A binder for this site on nucleoside diphosphate kinase faces a mixed chemical problem. Aromatic and aliphatic side chains lie close to charged ones, on a surface made mostly of helices and loops. Covering nonpolar groups is generally favorable, while taking water away from a charge carries a cost.

Target sequence: MVEARERTFIMVKPDGVQRGLVGEILSRFEKKGFKLVGLKMDQPGKEKFEQHYADLSSKPFFAGLVNYAASGPVVAMVWEGHNVVKTGRKMLGATRPDDSEPGTIRGDLAIDVGRNVIHGSDSVDSANKEIALWFDYNLRINQAI

Starting minibinder, 63 residues: DEEREKRIRKGINEAKESLKDKNMSPTEIEYLLDFIKFLYSRANLEKDKKELEDLKEYVESLL

Here is the predicted structure of the unmutated complex.
Amino acid sequence: MVEARERTFIMVKPDGVQRGLVGEILSRFEKKGFKLVGLKMDQPGKEKFEQHYADLSSKPFFAGLVNYAASGPVVAMVWEGHNVVKTGRKMLGATRPDDSEPGTIRGDLAIDVGRNVIHGSDSVDSANKEIALWFDYNLRINQAI
Amino acid sequence: DEEREKRIRKGINEAKESLKDKNMSPTEIEYLLDFIKFLYSRANLEKDKKELEDLKEYVESLL
Repeated sequence: MVEARERTFIMVKPDGVQRGLVGEILSRFEKKGFKLVGLKMDQPGKEKFEQHYADLSSKPFFAGLVNYAASGPVVAMVWEGHNVVKTGRKMLGATRPDDSEPGTIRGDLAIDVGRNVIHGSDSVDSANKEIALWFDYNLRINQAI
Repeated sequence: DEEREKRIRKGINEAKESLKDKNMSPTEIEYLLDFIKFLYSRANLEKDKKELEDLKEYVESLL
């Protein structure tokens, strides 16, 4: 009964915001039956993205990736539902668009909609860390009562 | 213009330097591939586009 409290973090990166992908993601996740429990547009400083990508901090491309992510506004989302981390990643599709199934966001929108435009958490632990980083408070959904 | 070209060239060099680490995880390789695709979308010089296409193909072969 309480297992439906699983949450995932979804982020539309600057190129995805510029391409107008936010509405598509919102529509697909709501149609799938997931509950939106957090949503904001933000353009934080590089420091937030340094924390977000911290596991890559030793890689030479880290600074370039951080600069890209901070180059324009992003839209951060939290979705709640049964198995939402795994299902959300399936809905986004494979990182290589040519490998993505029709019906996924990356597959349907074609051509280079990889991690560089849309991110989804790859595990429950990653989701919890990303949600805590981007949203500074406990998120709740309205209940029928 | 010239600042964009400098940033793209710097990014290409960063990607090449990253590939010297033969122990990157599949997830790290996927992030590198996404960075390369971003650079390609911004690149204007044909030299840079060709290098980025070659890098992209190589990195894809590691997955």

All structures here, and all judgments of whether a change helps, harms or preserves binding, are computed rather than measured. Each variant is built on the template, meaning the best design so far, and compared with it.

## Variant 1

Binder E30 forms a salt bridge with target R115, and binder F35 rests against target F61, G64 and L65. Does E30D with F35M improve complementarity at the interface?

Prediction: No, binding worsens. D30 only grazes target T95 and G114, M35 loses L65, and the binder shifts, breaking the salt bridge from its R42 to target D15. A shorter acid and a missing ring could both contribute.

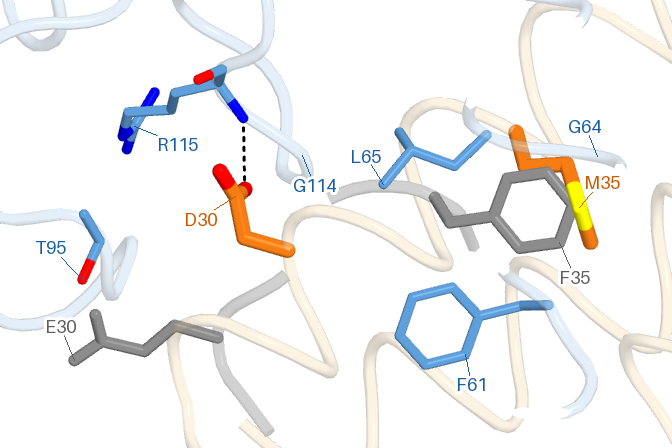
E30D and F35M near target F61, G64, L65 and R115, with old side chains gray, new ones orange and target residues blue. Only one of the repeated predictions is pictured each time, with dashes for its possible hydrogen bonds; a bond that most other predictions lack is treated as absent in the text.

## Variant 2

On the binder's first helix, E14 touches target P60 and F61, and E17 touches P60. Evaluate E14W with E17S: better binder, worse binder, or equivalent?

Prediction: Worse binder. Both positions keep their partners, and W14 also reaches target A63 and G64. The contacts do not explain the decline.

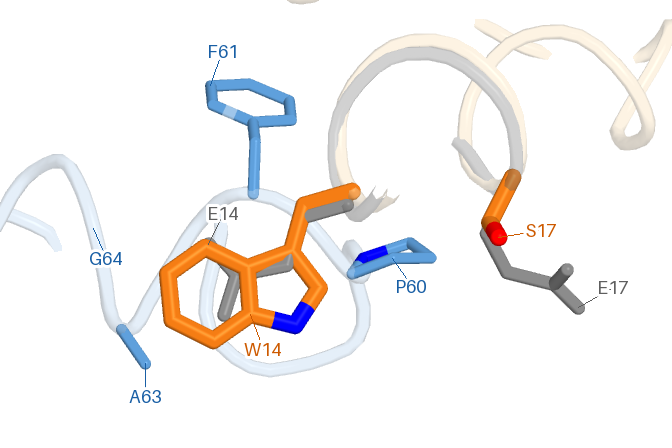
E14W and E17S beside target P60, F61, A63 and G64.

## Variant 3

Binder E30 pairs with target R115, while binder L32 leans on target F61. Should I expect E30K with L32G to boost binding?

Prediction: No, expect a steep decline. No reliable bound arrangement emerges. Lysine may repel R115, while glycine removes a nonpolar contact and may loosen the binder's second helix.

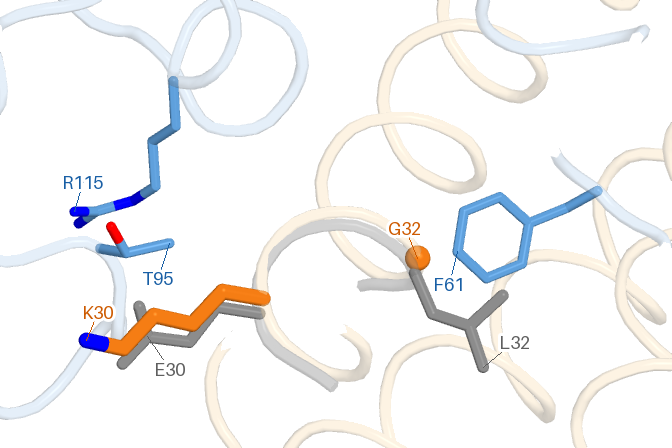
E30K and L32G with target F61, T95 and R115.

## Variant 4

Binder S18 sits against target P60 and F61, hydrogen bonding to the F61 backbone, and binder F38 meets target Y68. Is the S18D and F38Y variant worth synthesizing for tighter binding?

Prediction: No, it probably binds far worse. The binder cannot be placed with confidence. Aspartate may fit poorly where a small hydroxyl meets the target backbone, though this variant does not separate the two changes.

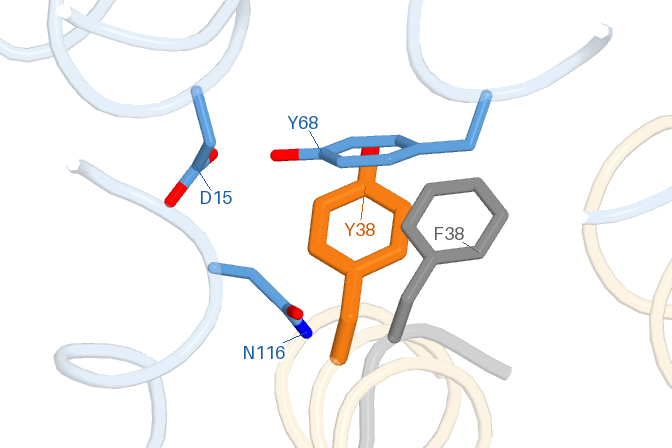
F38Y near target D15, Y68 and N116.

## Variant 5

Binder E28 contacts target L56 and forms a salt bridge with target K59, whereas binder L33 has no consistent partner. Does the E28W and L33G variant show enhanced affinity over the template?

Prediction: No, greatly diminished. Its position on the target is uncertain. Tryptophan may be too bulky here, or glycine may destabilize the second helix.

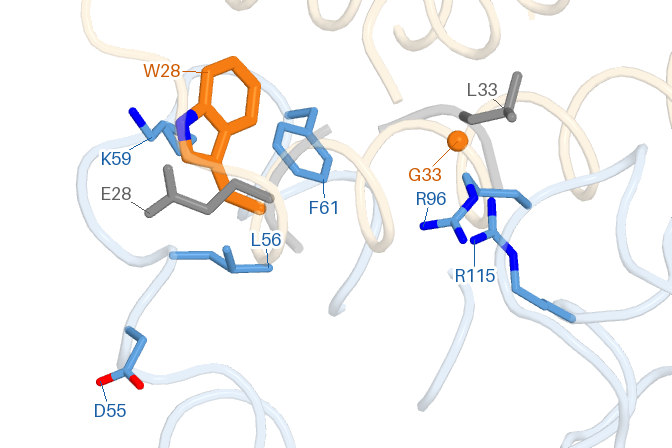
E28W and L33G with target L56, K59, F61 and R115.

## Variant 6

Binder E17 and S18 both touch target P60, and S18 also contacts target F61 and bonds to its backbone. Is binding worse or better with E17Y and S18F?

Prediction: Much worse. No dependable complex is found. Both replacements of S18 accompany a large loss, suggesting that this spot suits a small hydrogen-bonding residue, although neither is tested alone.

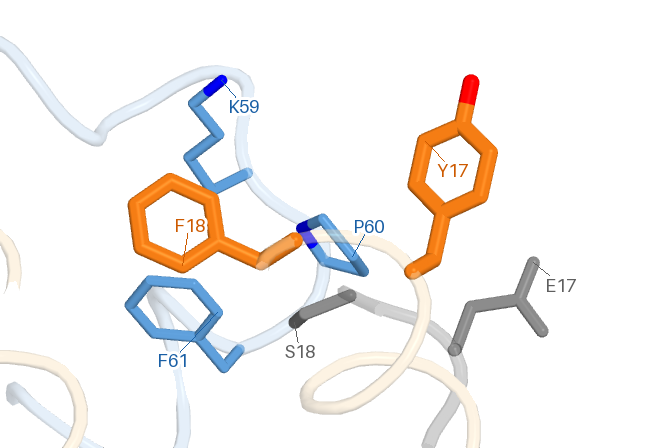
E17Y and S18F beside target K59, P60 and F61.

## Variant 7

Binder E14 lies against target P60 and F61, and binder K37 only brushes target T95, D112 and N116. Does E14D with K37H improve complementarity at the interface?

Prediction: Yes, binding improves. D14 keeps the same partners, while H37 settles against target R115 and N116, with a hydrogen bond to R115 and a backbone hydrogen bond to N116. Binder E30 also gains contact with target T95. A largely neutral ring plausibly suits an arginine neighbor better than a positive lysine does, but the shorter acid may also help. Both changes enter the template.

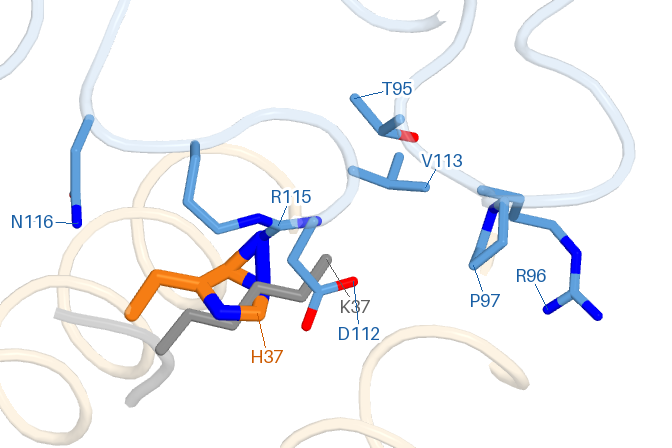
K37H among target T95, D112, R115 and N116.

## Variant 8

Binder T27 hydrogen bonds to target D122, and binder F35 now touches target F61, G64, L65 and Y68. Evaluate T27I with F35Y: better binder, worse binder, or equivalent?

Prediction: Better binder. I27 rests against D122, Y35 retains F61, G64 and L65, and binder Y31 reaches target H119. Improved packing may outweigh the loss of both the hydrogen bond and the salt bridge from binder E28 to target K59. The two changes are carried forward together.

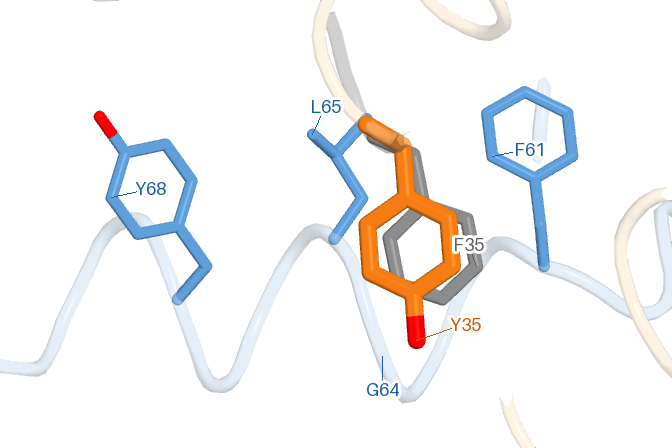
F35Y against target F61, G64, L65 and Y68.

## Variant 9

Binder D14 contacts target P60 and F61, and binder F38 contacts target Y68. Should I expect D14L with F38Y to boost binding?

Prediction: No, expect a decline. Y38 stays on Y68, but L14 touches only P60. Losing the F61 contact or the acidic group may be responsible.

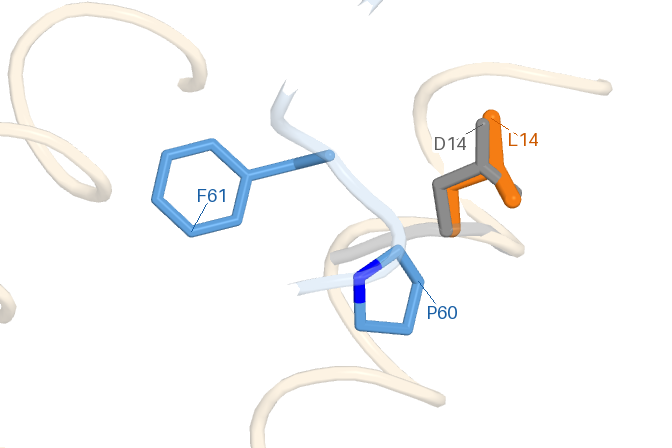
D14L beside target P60 and F61.

## Variant 10

Binder E28 now touches only target L56, and binder F38 remains on target Y68. Is the E28T and F38Y variant worth synthesizing for tighter binding?

Prediction: Probably not; binding looks about the same. T28 keeps L56 and adds target F61, while Y38 keeps Y68. Position 28 apparently does not need a charge. The template stays as it is.

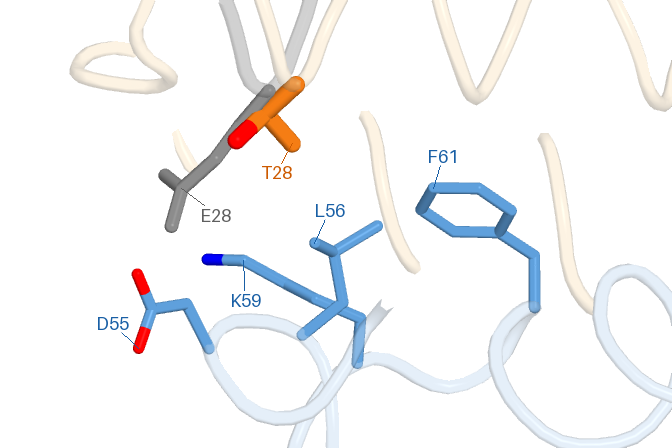
E28T near target D55, L56, K59 and F61.

## Variant 11

Binder Y31 nestles among target Y53, L56, F61 and H119, and binder Y35 covers target F61, G64 and L65. Does the Y31A and Y35F variant show enhanced affinity over the template?

Prediction: No, diminished. F35 keeps the same partners, but A31 loses Y53 and H119. The missing ring at position 31 is a likely cause, though the hydroxyl at 35 may matter too. A restored salt bridge from binder E28 to target K59 does not make up the difference.

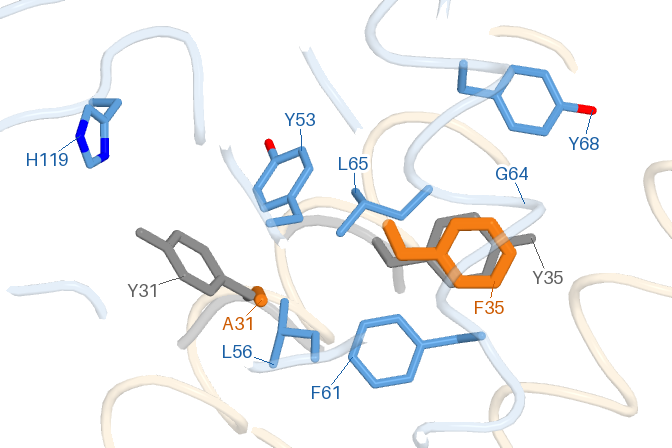
Y31A and Y35F with target Y53, L56, F61, L65 and H119.

## Variant 12

Binder D14 meets target P60 and F61, and M24, in a binder loop, lies against target K59. Is binding worse or better with D14Q and M24V?

Prediction: Far worse. Q14 loses F61, and V24 makes no lasting contact, probably because valine lacks methionine's reach. Together they may loosen the hold on this target loop.

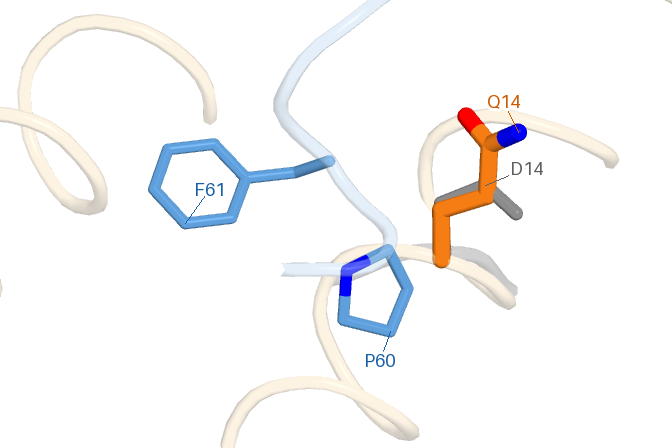
D14Q next to target P60 and F61.

## Variant 13

Binder E28 touches target L56, and binder D34 forms a salt bridge with target K13. Does E28L with D34P improve complementarity at the interface?

Prediction: No, binding worsens sharply. L28 adds target K59 and F61, but P34 scarcely reaches target K13 and N116, and binder Y31 loses target H119. Proline is the likelier cause, since it removes the charge and tends to disrupt a helix.

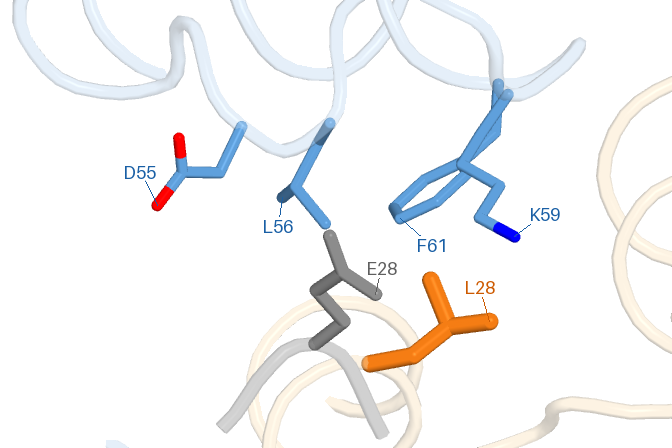
E28L near target D55, L56, K59 and F61.

## Variant 14

Binder F38 rests on target Y68, while L55, on the binder's third helix, has no regular target contact. Evaluate F38Y with L55Y: better binder, worse binder, or equivalent?

Prediction: Roughly equivalent. Y38 keeps Y68, Y55 finds no partner, and binder S18 loses contact with target P60. Neither change is kept. F38Y again appears tolerated, which points toward S18D and D14L as the causes of the earlier declines it accompanies.

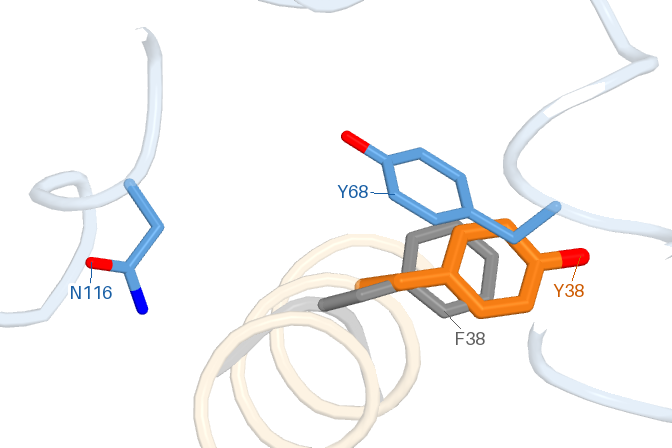
F38Y beside target Y68 and N116.

## Variant 15

Binder D14 sits against target P60 and F61, and binder E60 just skims target P97 and D98. Should I expect D14H with E60I to boost binding?

Prediction: No, expect a decline. H14 keeps both partners and hydrogen bonds to the P60 backbone, while I60 contacts target R96 and P97. These contacts leave the result unexplained, though each change removes a negative charge.

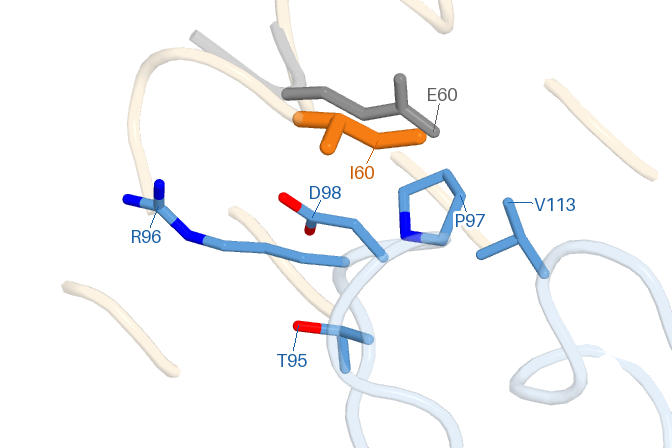
E60I near target R96, P97 and D98.

## Variant 16

Binder D34 pairs with target K13, and binder Y35 lies across target F61, G64 and L65. Is the D34Y and Y35N variant worth synthesizing for tighter binding?

Prediction: No, it probably binds much worse. Y34 makes broad contact, including hydrogen bonds to target D15 and N116, and N35 bonds to the backbone of F61 and L65. However, the binder shifts: its D14 and S18 leave target F61, and its I27 leaves target D122. The new bonds apparently cannot replace the acid at 34 and the ring at 35.

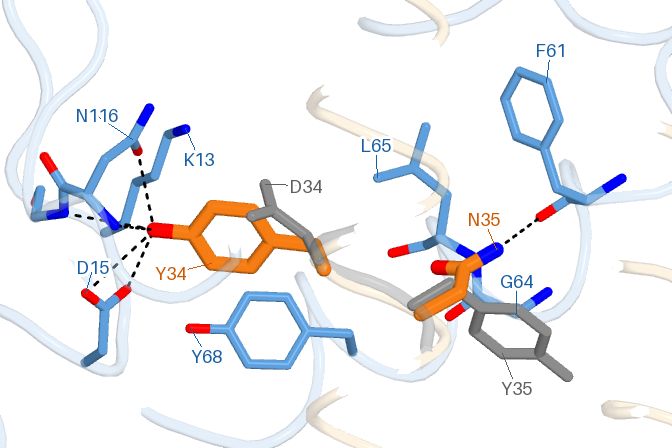
D34Y and Y35N near target K13, D15, F61, L65 and N116, with the old binder laid onto the new pose.

## What the predictions favor

The best design is variant 8, carrying E14D, T27I, F35Y and K37H. It is predicted to bind far better than the starting design, with a confidently modelled interface.

Final sequence: DEEREKRIRKGINDAKESLKDKNMSPIEIEYLLDYIHFLYSRANLEKDKKELEDLKEYVESLL

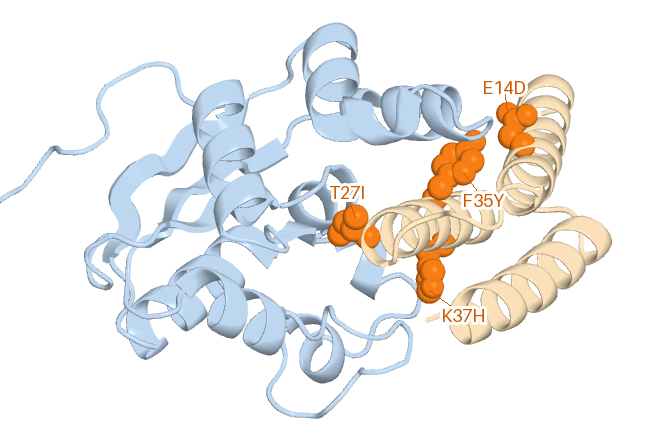
The final complex, with the target pale blue, the binder pale orange and side chains that differ from the start as orange spheres.

The predictions favor an aromatic face on the binder's second helix. Its Y31 meets target Y53, L56, F61 and H119, its Y35 covers target F61, G64 and L65, and either phenylalanine or tyrosine at 38 meets target Y68. Binder I27 and L32 add aliphatic packing, while position 28 appears to accept glutamate or threonine.

Along target K59, P60 and F61, the favored binder has a short acid at 14, a small hydroxyl at 18 and a long nonpolar side chain at 24. Elsewhere, its histidine at 37 lies against target R115 and N116. In the final model, binder D21, E30, D34 and R42 pair with target K59, R89, K13 and D15, respectively.

Because the changes come in pairs, single-position preferences remain inferences. The predictions argue against glycine or proline in the second helix, bulk or charge at 18, losing the acids at 14, 30 and 34, and removing the rings at 31 and 35, even when a replacement offers new contacts.